# An antibody Fv against a Tenacibaculum HK97 gp10 family phage protein

Target sequence: MATLKEQLDRVKKLNPTRISKILFDSIRSIEKDLIEINTENQLSEGVDSEGKRLFNKRTKRSVYSPLTEEISGGRKKAGTPYTLEDTGDFYKGFFIETKKDKAVFSSKDSKTPLLVAEYGEIFGLTDKNLEAVIQKKLLPLLQKEIRRTLGI

Starting Fv, numbered sequentially along each chain: VH: QVQLVQSGAEVKKPGASVKVSCKASGYTFTFWSINWVRQAPRQGLEWMGMIDPADGETRYAQKFKDRVTMTRDTSTSTVYMELSSLRSEDTAVYYCARSPIFFGSPGPLNYWGQGTLVTVSS VL: DIVMTQTPLSLSVTPGQPASISCRSSESLVDDDGRNALYWYLHKPGQPPQLLIYLASQRRSGVPDRFSGSGSGTDFTLKISRVEAEDVGVYYCMQSRQFPITFGGGTKVEIK

Structure prediction before any mutation:
Amino acid sequence: MATLKEQLDRVKKLNPTRISKILFDSIRSIEKDLIEINTENQLSEGVDSEGKRLFNKRTKRSVYSPLTEEISGGRKKAGTPYTLEDTGDFYKGFFIETKKDKAVFSSKDSKTPLLVAEYGEIFGLTDKNLEAVIQKKLLPLLQKEIRRTLGI
Amino acid sequence: QVQLVQSGAEVKKPGASVKVSCKASGYTFTFWSINWVRQAPRQGLEWMGMIDPADGETRYAQKFKDRVTMTRDTSTSTVYMELSSLRSEDTAVYYCARSPIFFGSPGPLNYWGQGTLVTVSS
Amino acid sequence: DIVMTQTPLSLSVTPGQPASISCRSSESLVDDDGRNALYWYLHKPGQPPQLLIYLASQRRSGVPDRFSGSGSGTDFTLKISRVEAEDVGVYYCMQSRQFPITFGGGTKVEIK
């Protein structure tokens, strides 16, 4: 039978630093899936990270122009929503960087600063997708890892 | 990179059951849903149901709900579809297909297995 | 259940000529976010179905630009600007607006 002291020592293993490590390890374990949601289930659907249509702040458009269709060789059809995919290099460059108190989506592609300036909030999950990921996927992973740490 | 590999073809008699497997790789198995779609000879595609591998939650098309059971094994990253009380009309190619799962709505079927032919004959 | 009706049932097309496939739903496919939950698949002989177009109009990466989707609400169209030999197969529309997922009856495309 575990003594009260032994039970208290187990609870002390759940300090803020340890919990933060468990959280970021869990996020890292699903990094590719999170990136796929941002790219395939948001940007490829013409949606920014706030759930709004991708909108170019410079040109005041949300759909490709006929000139853009011509220049892209037909990859970008006039009148269809932006996706920021073009050659695919922007999507392929996606990564998640864990910092002190947050996880930050970005892309290593050289066009990234221009795209952020022109389209704004393009990195991260929408509130709807984030809620689904937290409740159905991330929270169960965290609970499993917390139980493993506590020996229960 | 994402891959869904299904078990081989099966021949069954009417009244038997069949269990088709779908092994996933190249992504986090518990993060995406697996759907089952079949195609009978000279017929179109028919959605049978789906499973969320994280908790095993299922949703079945009404036509199949009394005869289909979908399960998963997280240790092998494998989903199973079992169809019971087989009839000749169940002769079809059965596909597994991955989709995102979001609250209350289905998603696109973006990656497909190679298909499993199930033949039901006397 | 949302009924998906495709026309025509088959097309026989001279190589290099256009093809047009219609899909109509029994209910609006506009979701709560204002998007059309309509997808197009190609089922080539001997292969699993492949996703071509999502959300009515957006080509999946790697799909040739001769494929285009259009439409909204209940009426949708897939166009192939110049049919090639590799485009032979059966095309299906699919709705994901609500469960159960339902498919159109298919349109077989062949080369004359």

All structures here, and all judgements of tighter, weaker or unchanged binding, are computed rather than measured.

## The heavy chain against the target's helices

The first variant combines heavy W32F and heavy F103S, and is predicted to bind more weakly than its parent, the starting Fv. In the parent, heavy W32 hydrogen-bonds to target D33 and rests against D33 and E36, while heavy F103 lies on target A132. Phenylalanine lacks tryptophan's hydrogen-bond donor, and serine offers little nonpolar surface. Either loss could matter, but the variant cannot be placed reliably on the target.

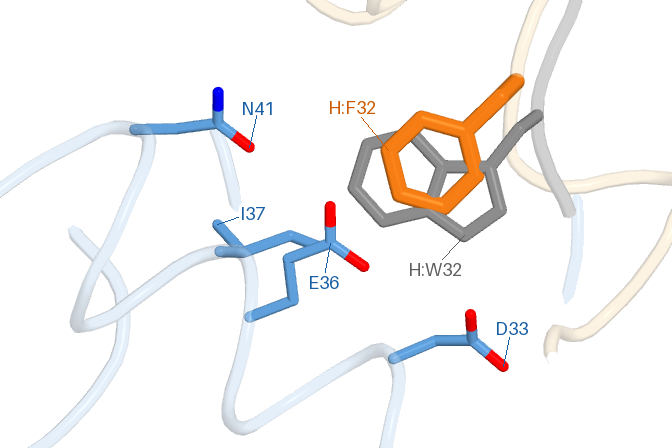
Heavy W32F beside target D33, E36, I37 and N41, with the old side chain gray, the new one orange and target residues blue. The close-ups each come from a single predicted structure, whose polar contacts are dashed; the discussion ignores those that don't recur across predictions.

Heavy R98Q also weakens predicted binding. The parent's arginine forms a salt bridge with target E36, which neutral glutamine cannot reproduce. That is the likely cost, although the new complex is too uncertain to inspect.

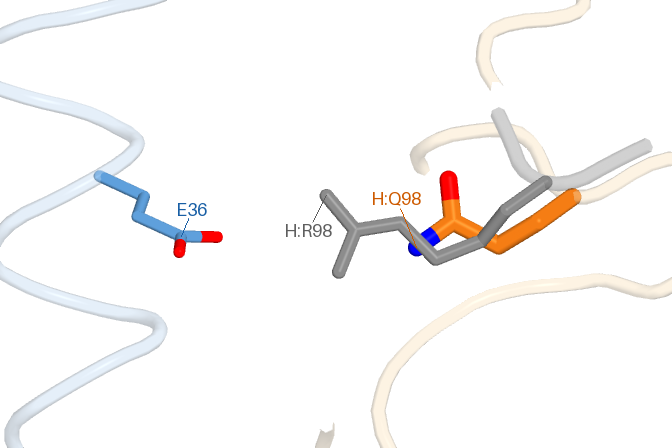
Heavy R98Q beside target E36.

With heavy I101P, the Fv is predicted to bind far more tightly. The isoleucine in CDR-H3 only grazes target K136, whereas proline packs against target I37, and heavy F31 gains a contact with target L34. Proline may hold the loop in a shape that suits this hydrophobic helical surface. This variant becomes the parent.

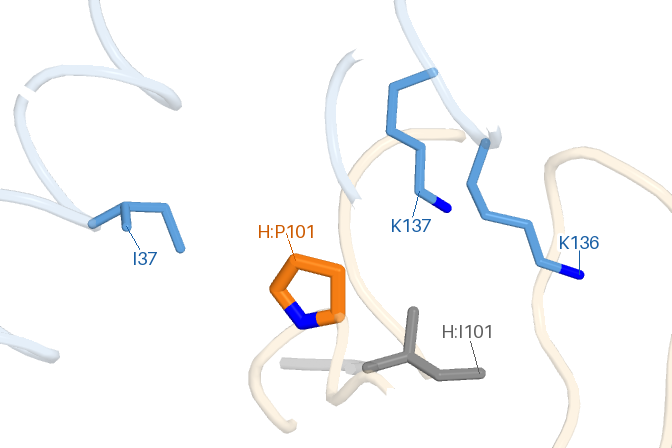
Heavy I101P with target I37, K136 and K137.

The heavy Y27L variant is predicted to bind more weakly. Tyrosine just reaches target D33, and leucine makes no lasting contact. Elsewhere, heavy F102 gains packing on target N129 and light Q58 a hydrogen bond to the backbone of target E45. These contacts do not explain the decline; perhaps the aromatic ring supports the shape of CDR-H1.

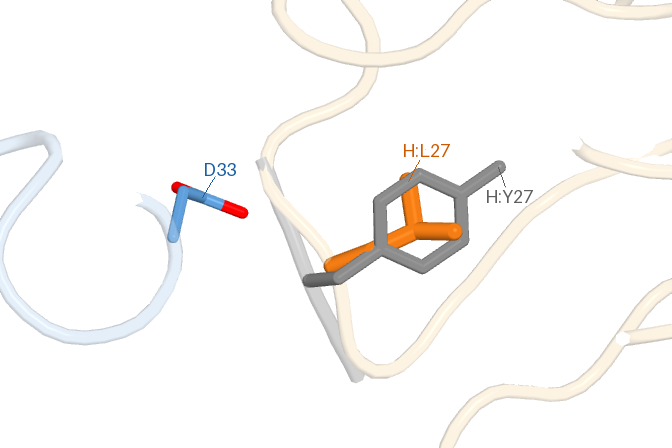
Heavy Y27L near target D33.

Heavy F103E leaves predicted binding about the same. Phenylalanine covers target N129, A132 and V133, while glutamate merely brushes target K136, and light Y54 loses a hydrogen bond to target S44. Neighbouring heavy F102, however, picks up target I37, N41 and N129, which may compensate. The tolerance here casts suspicion on heavy W32F in the first variant, though serine need not behave like glutamate.

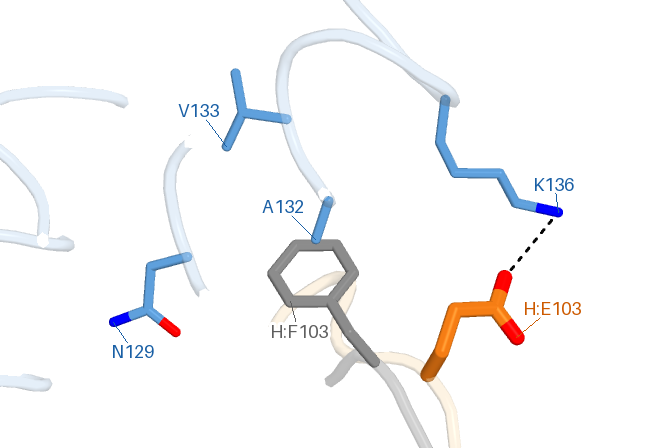
Heavy F103E with target N129, A132, V133 and K136.

## Charged and polar contacts across both chains

Together, heavy R98H and light R35N give an Fv predicted to bind far more weakly. In the parent, heavy R98 pairs with target E36, and light R35 pairs with target E45 while leaning on V47. Asparagine is neutral and histidine mostly so, making it likely that both salt bridges fail. No dependable model of the complex emerges, and each mutation's share is unknown.

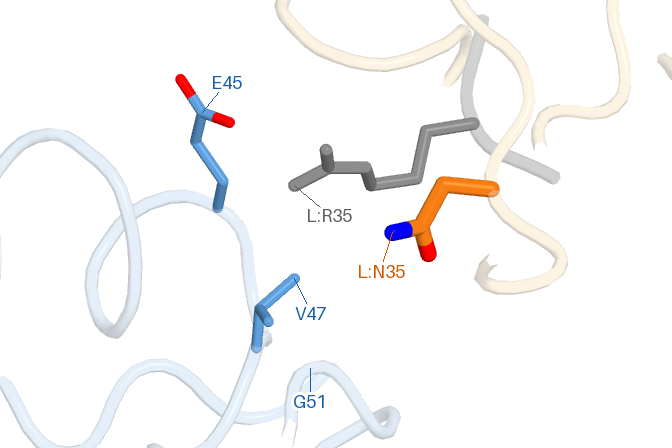
Light R35N with target E45, V47 and G51.

Light D33E is predicted to bind about as tightly as the parent. The longer side chain turns a marginal contact with target K128 into a salt bridge. Heavy D52 also gains a bridge to target K136, and heavy F102 gains packing on target I37 and N129 as heavy F103 leaves N129. Added ion pairs can bring little, possibly because their charges must give up water to meet.

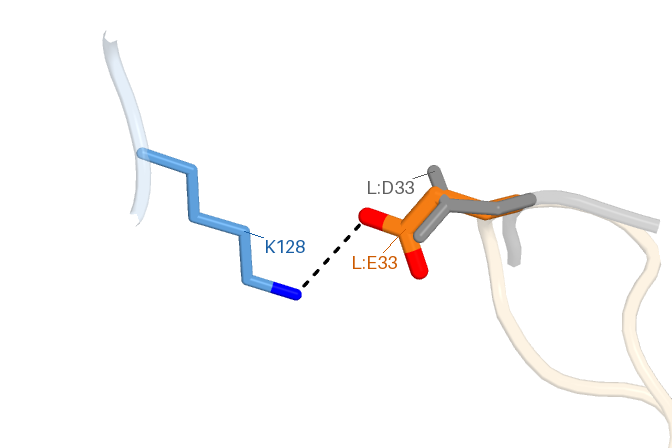
Light D33E beside target K128.

Pairing heavy T28D with light R59S makes predicted binding far weaker. Heavy T28 hydrogen-bonds to target D33 through both side chain and backbone. Aspartate keeps the backbone bond and touches target I30, but replaces the hydroxyl with a negative charge next to that acidic D33. Light R59 hydrogen-bonds to the backbone of target G74 and R75 and lies against K77, whereas serine has no stable contact. A new bridge from heavy D52 to target K136 does not make up the difference. Repulsion, lost loop contacts or both may be responsible.

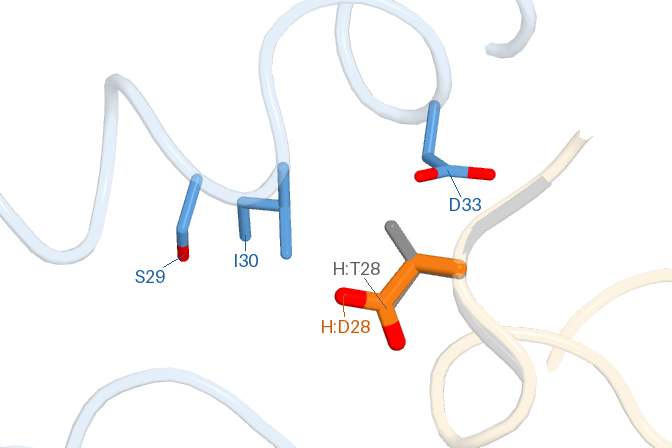
Heavy T28D with target S29, I30 and D33.

A variant carrying heavy D52G and light R35H is likewise predicted to bind far more weakly. Glycine removes the carboxylate that pairs with target K137, and histidine is a short, mostly uncharged substitute for the arginine contacting target E45 and V47. The binding geometry is left unresolved. Both variants that replace light R35 fare badly, but neither isolates it.

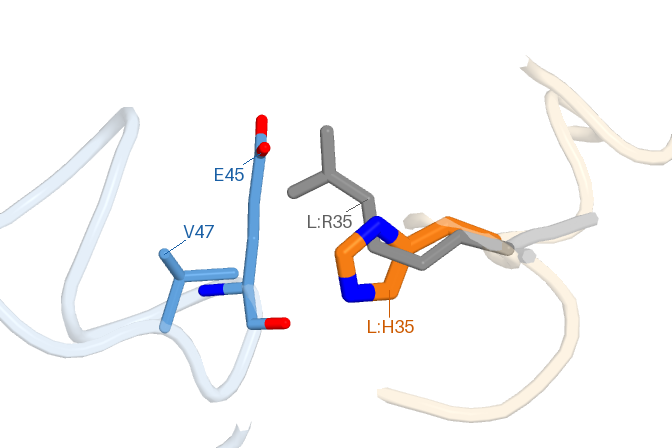
Light R35H, with the variant laid onto the parent's pose, beside target E45 and V47.

## CDR-L2 and the heavy-chain loops

Light R59Y is predicted to bind more tightly. Despite its hydrogen bonds to the backbone of target G74 and R75, arginine puts a positive charge close to target K77. Tyrosine instead lies against target R75 and K77, plausibly keeping useful packing without the repulsion. Contact with target N129 also passes from heavy F103 to heavy F102. The mutation joins heavy I101P in the parent.

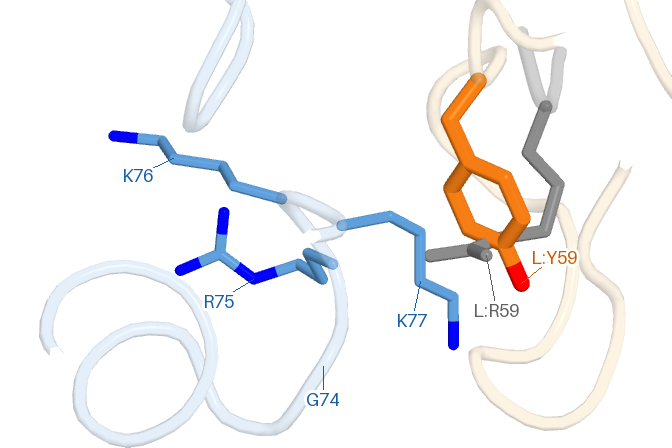
Light R59Y with target G74, R75, K76 and K77.

Predicted binding weakens with heavy P108W. Proline only skims target N41 and E45, yet the much larger tryptophan finds no consistent partner. Heavy P100 loses its packing on target N41, and light R35 loses target V47, suggesting that the proline helps position the surrounding loops.

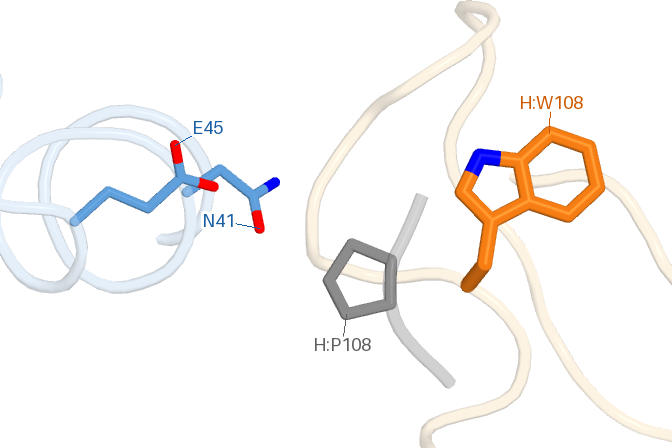
Heavy P108W near target N41 and E45.

Heavy S33L and light R60K, introduced together, yield a variant predicted to bind more tightly. Heavy S33 has no regular contact, and leucine just reaches target K137. Light R60 scarcely meets target E40, whereas lysine forms a salt bridge with it. Hydrogen bonds also appear from light Y54 to the backbone of target S44 and from light S61 to target E85. The light chain may sit better, but neither mutation can be credited alone. Both pass into the parent.

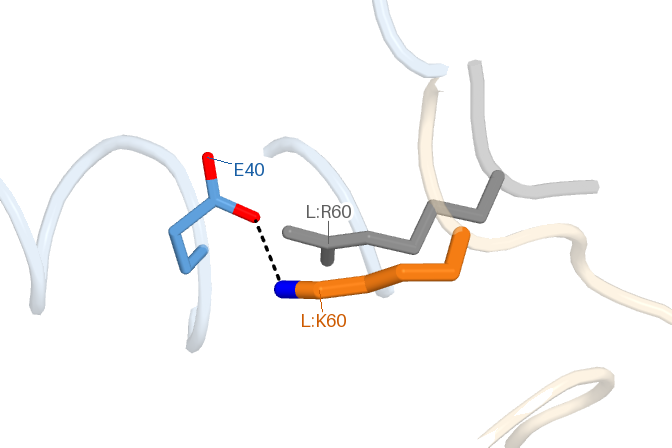
Light R60K beside target E40.

Heavy F31Y is predicted to bind far more weakly. The parent's phenylalanine nestles among target I30, D33, L34, I37, V133 and K137, and its backbone hydrogen-bonds to K137. Tyrosine adds only a hydroxyl, but this largely hydrophobic site probably lacks the room or a polar partner for it. The variant gives no trustworthy structure against which to check that idea.

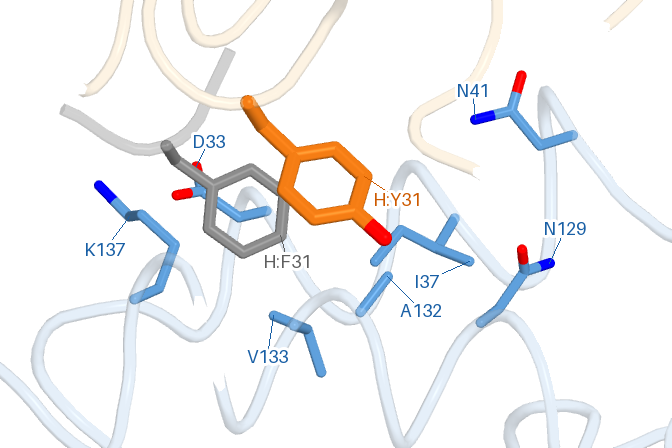
Heavy F31Y with target residues including D33, I37, V133 and K137.

Light Y59Q has little effect on predicted binding, and the parent is retained. Tyrosine's packing on target K77 gives way to a glancing contact with R75, and light K60 loses its bridge to target E40. Neither the ring nor that bridge therefore seems essential. The earlier gain from light R59Y may owe more to removing a positive charge than to aromatic packing.

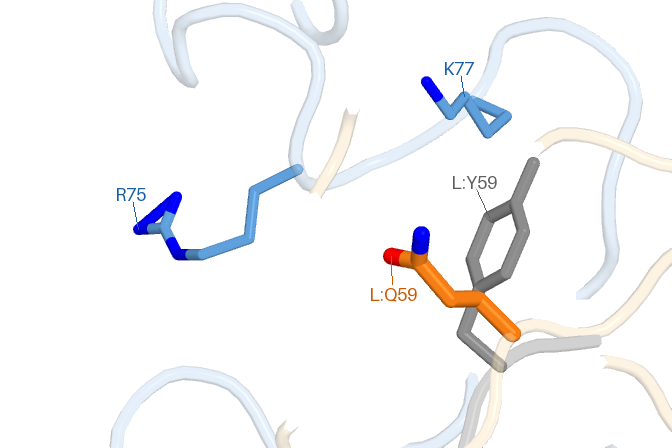
Light Y59Q near target R75 and K77.

## The interface as a whole

The best design carries heavy S33L, heavy I101P, light R59Y and light R60K, and is predicted to bind far more tightly than the starting Fv, in a confidently modelled complex.

Its sequence: VH: QVQLVQSGAEVKKPGASVKVSCKASGYTFTFWLINWVRQAPRQGLEWMGMIDPADGETRYAQKFKDRVTMTRDTSTSTVYMELSSLRSEDTAVYYCARSPPFFGSPGPLNYWGQGTLVTVSS VL: DIVMTQTPLSLSVTPGQPASISCRSSESLVDDDGRNALYWYLHKPGQPPQLLIYLASQYKSGVPDRFSGSGSGTDFTLKISRVEAEDVGVYYCMQSRQFPITFGGGTKVEIK

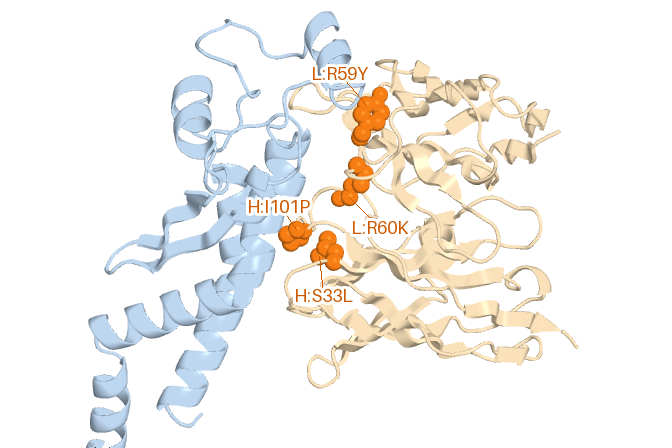
The final complex, with the target pale blue, the binder pale orange and side chains that differ from the start as orange spheres.

The predictions favor a hydrophobic centre on the target's helices: phenylalanine at heavy 31, proline at heavy 101 against target I37, and probably tryptophan at heavy 32. Around it they favor complementary charges, most clearly heavy R98 opposite target E36. Paired mutations also support keeping light R35 at target E45, heavy D52 at target K137 and the heavy T28 hydroxyl at target D33. Near target K77, light 59 does best with an uncharged tyrosine or glutamine, while heavy L33 and light K60 are favored as a pair. Heavy 103 and light 33 both tolerate glutamate.

The predictions argue against adding a hydroxyl to heavy F31, neutralizing the arginines that face target E36 and E45, and probably placing an acid beside target D33. They also favor keeping heavy Y27 and P108, which hardly contact the target but may shape the loops that do.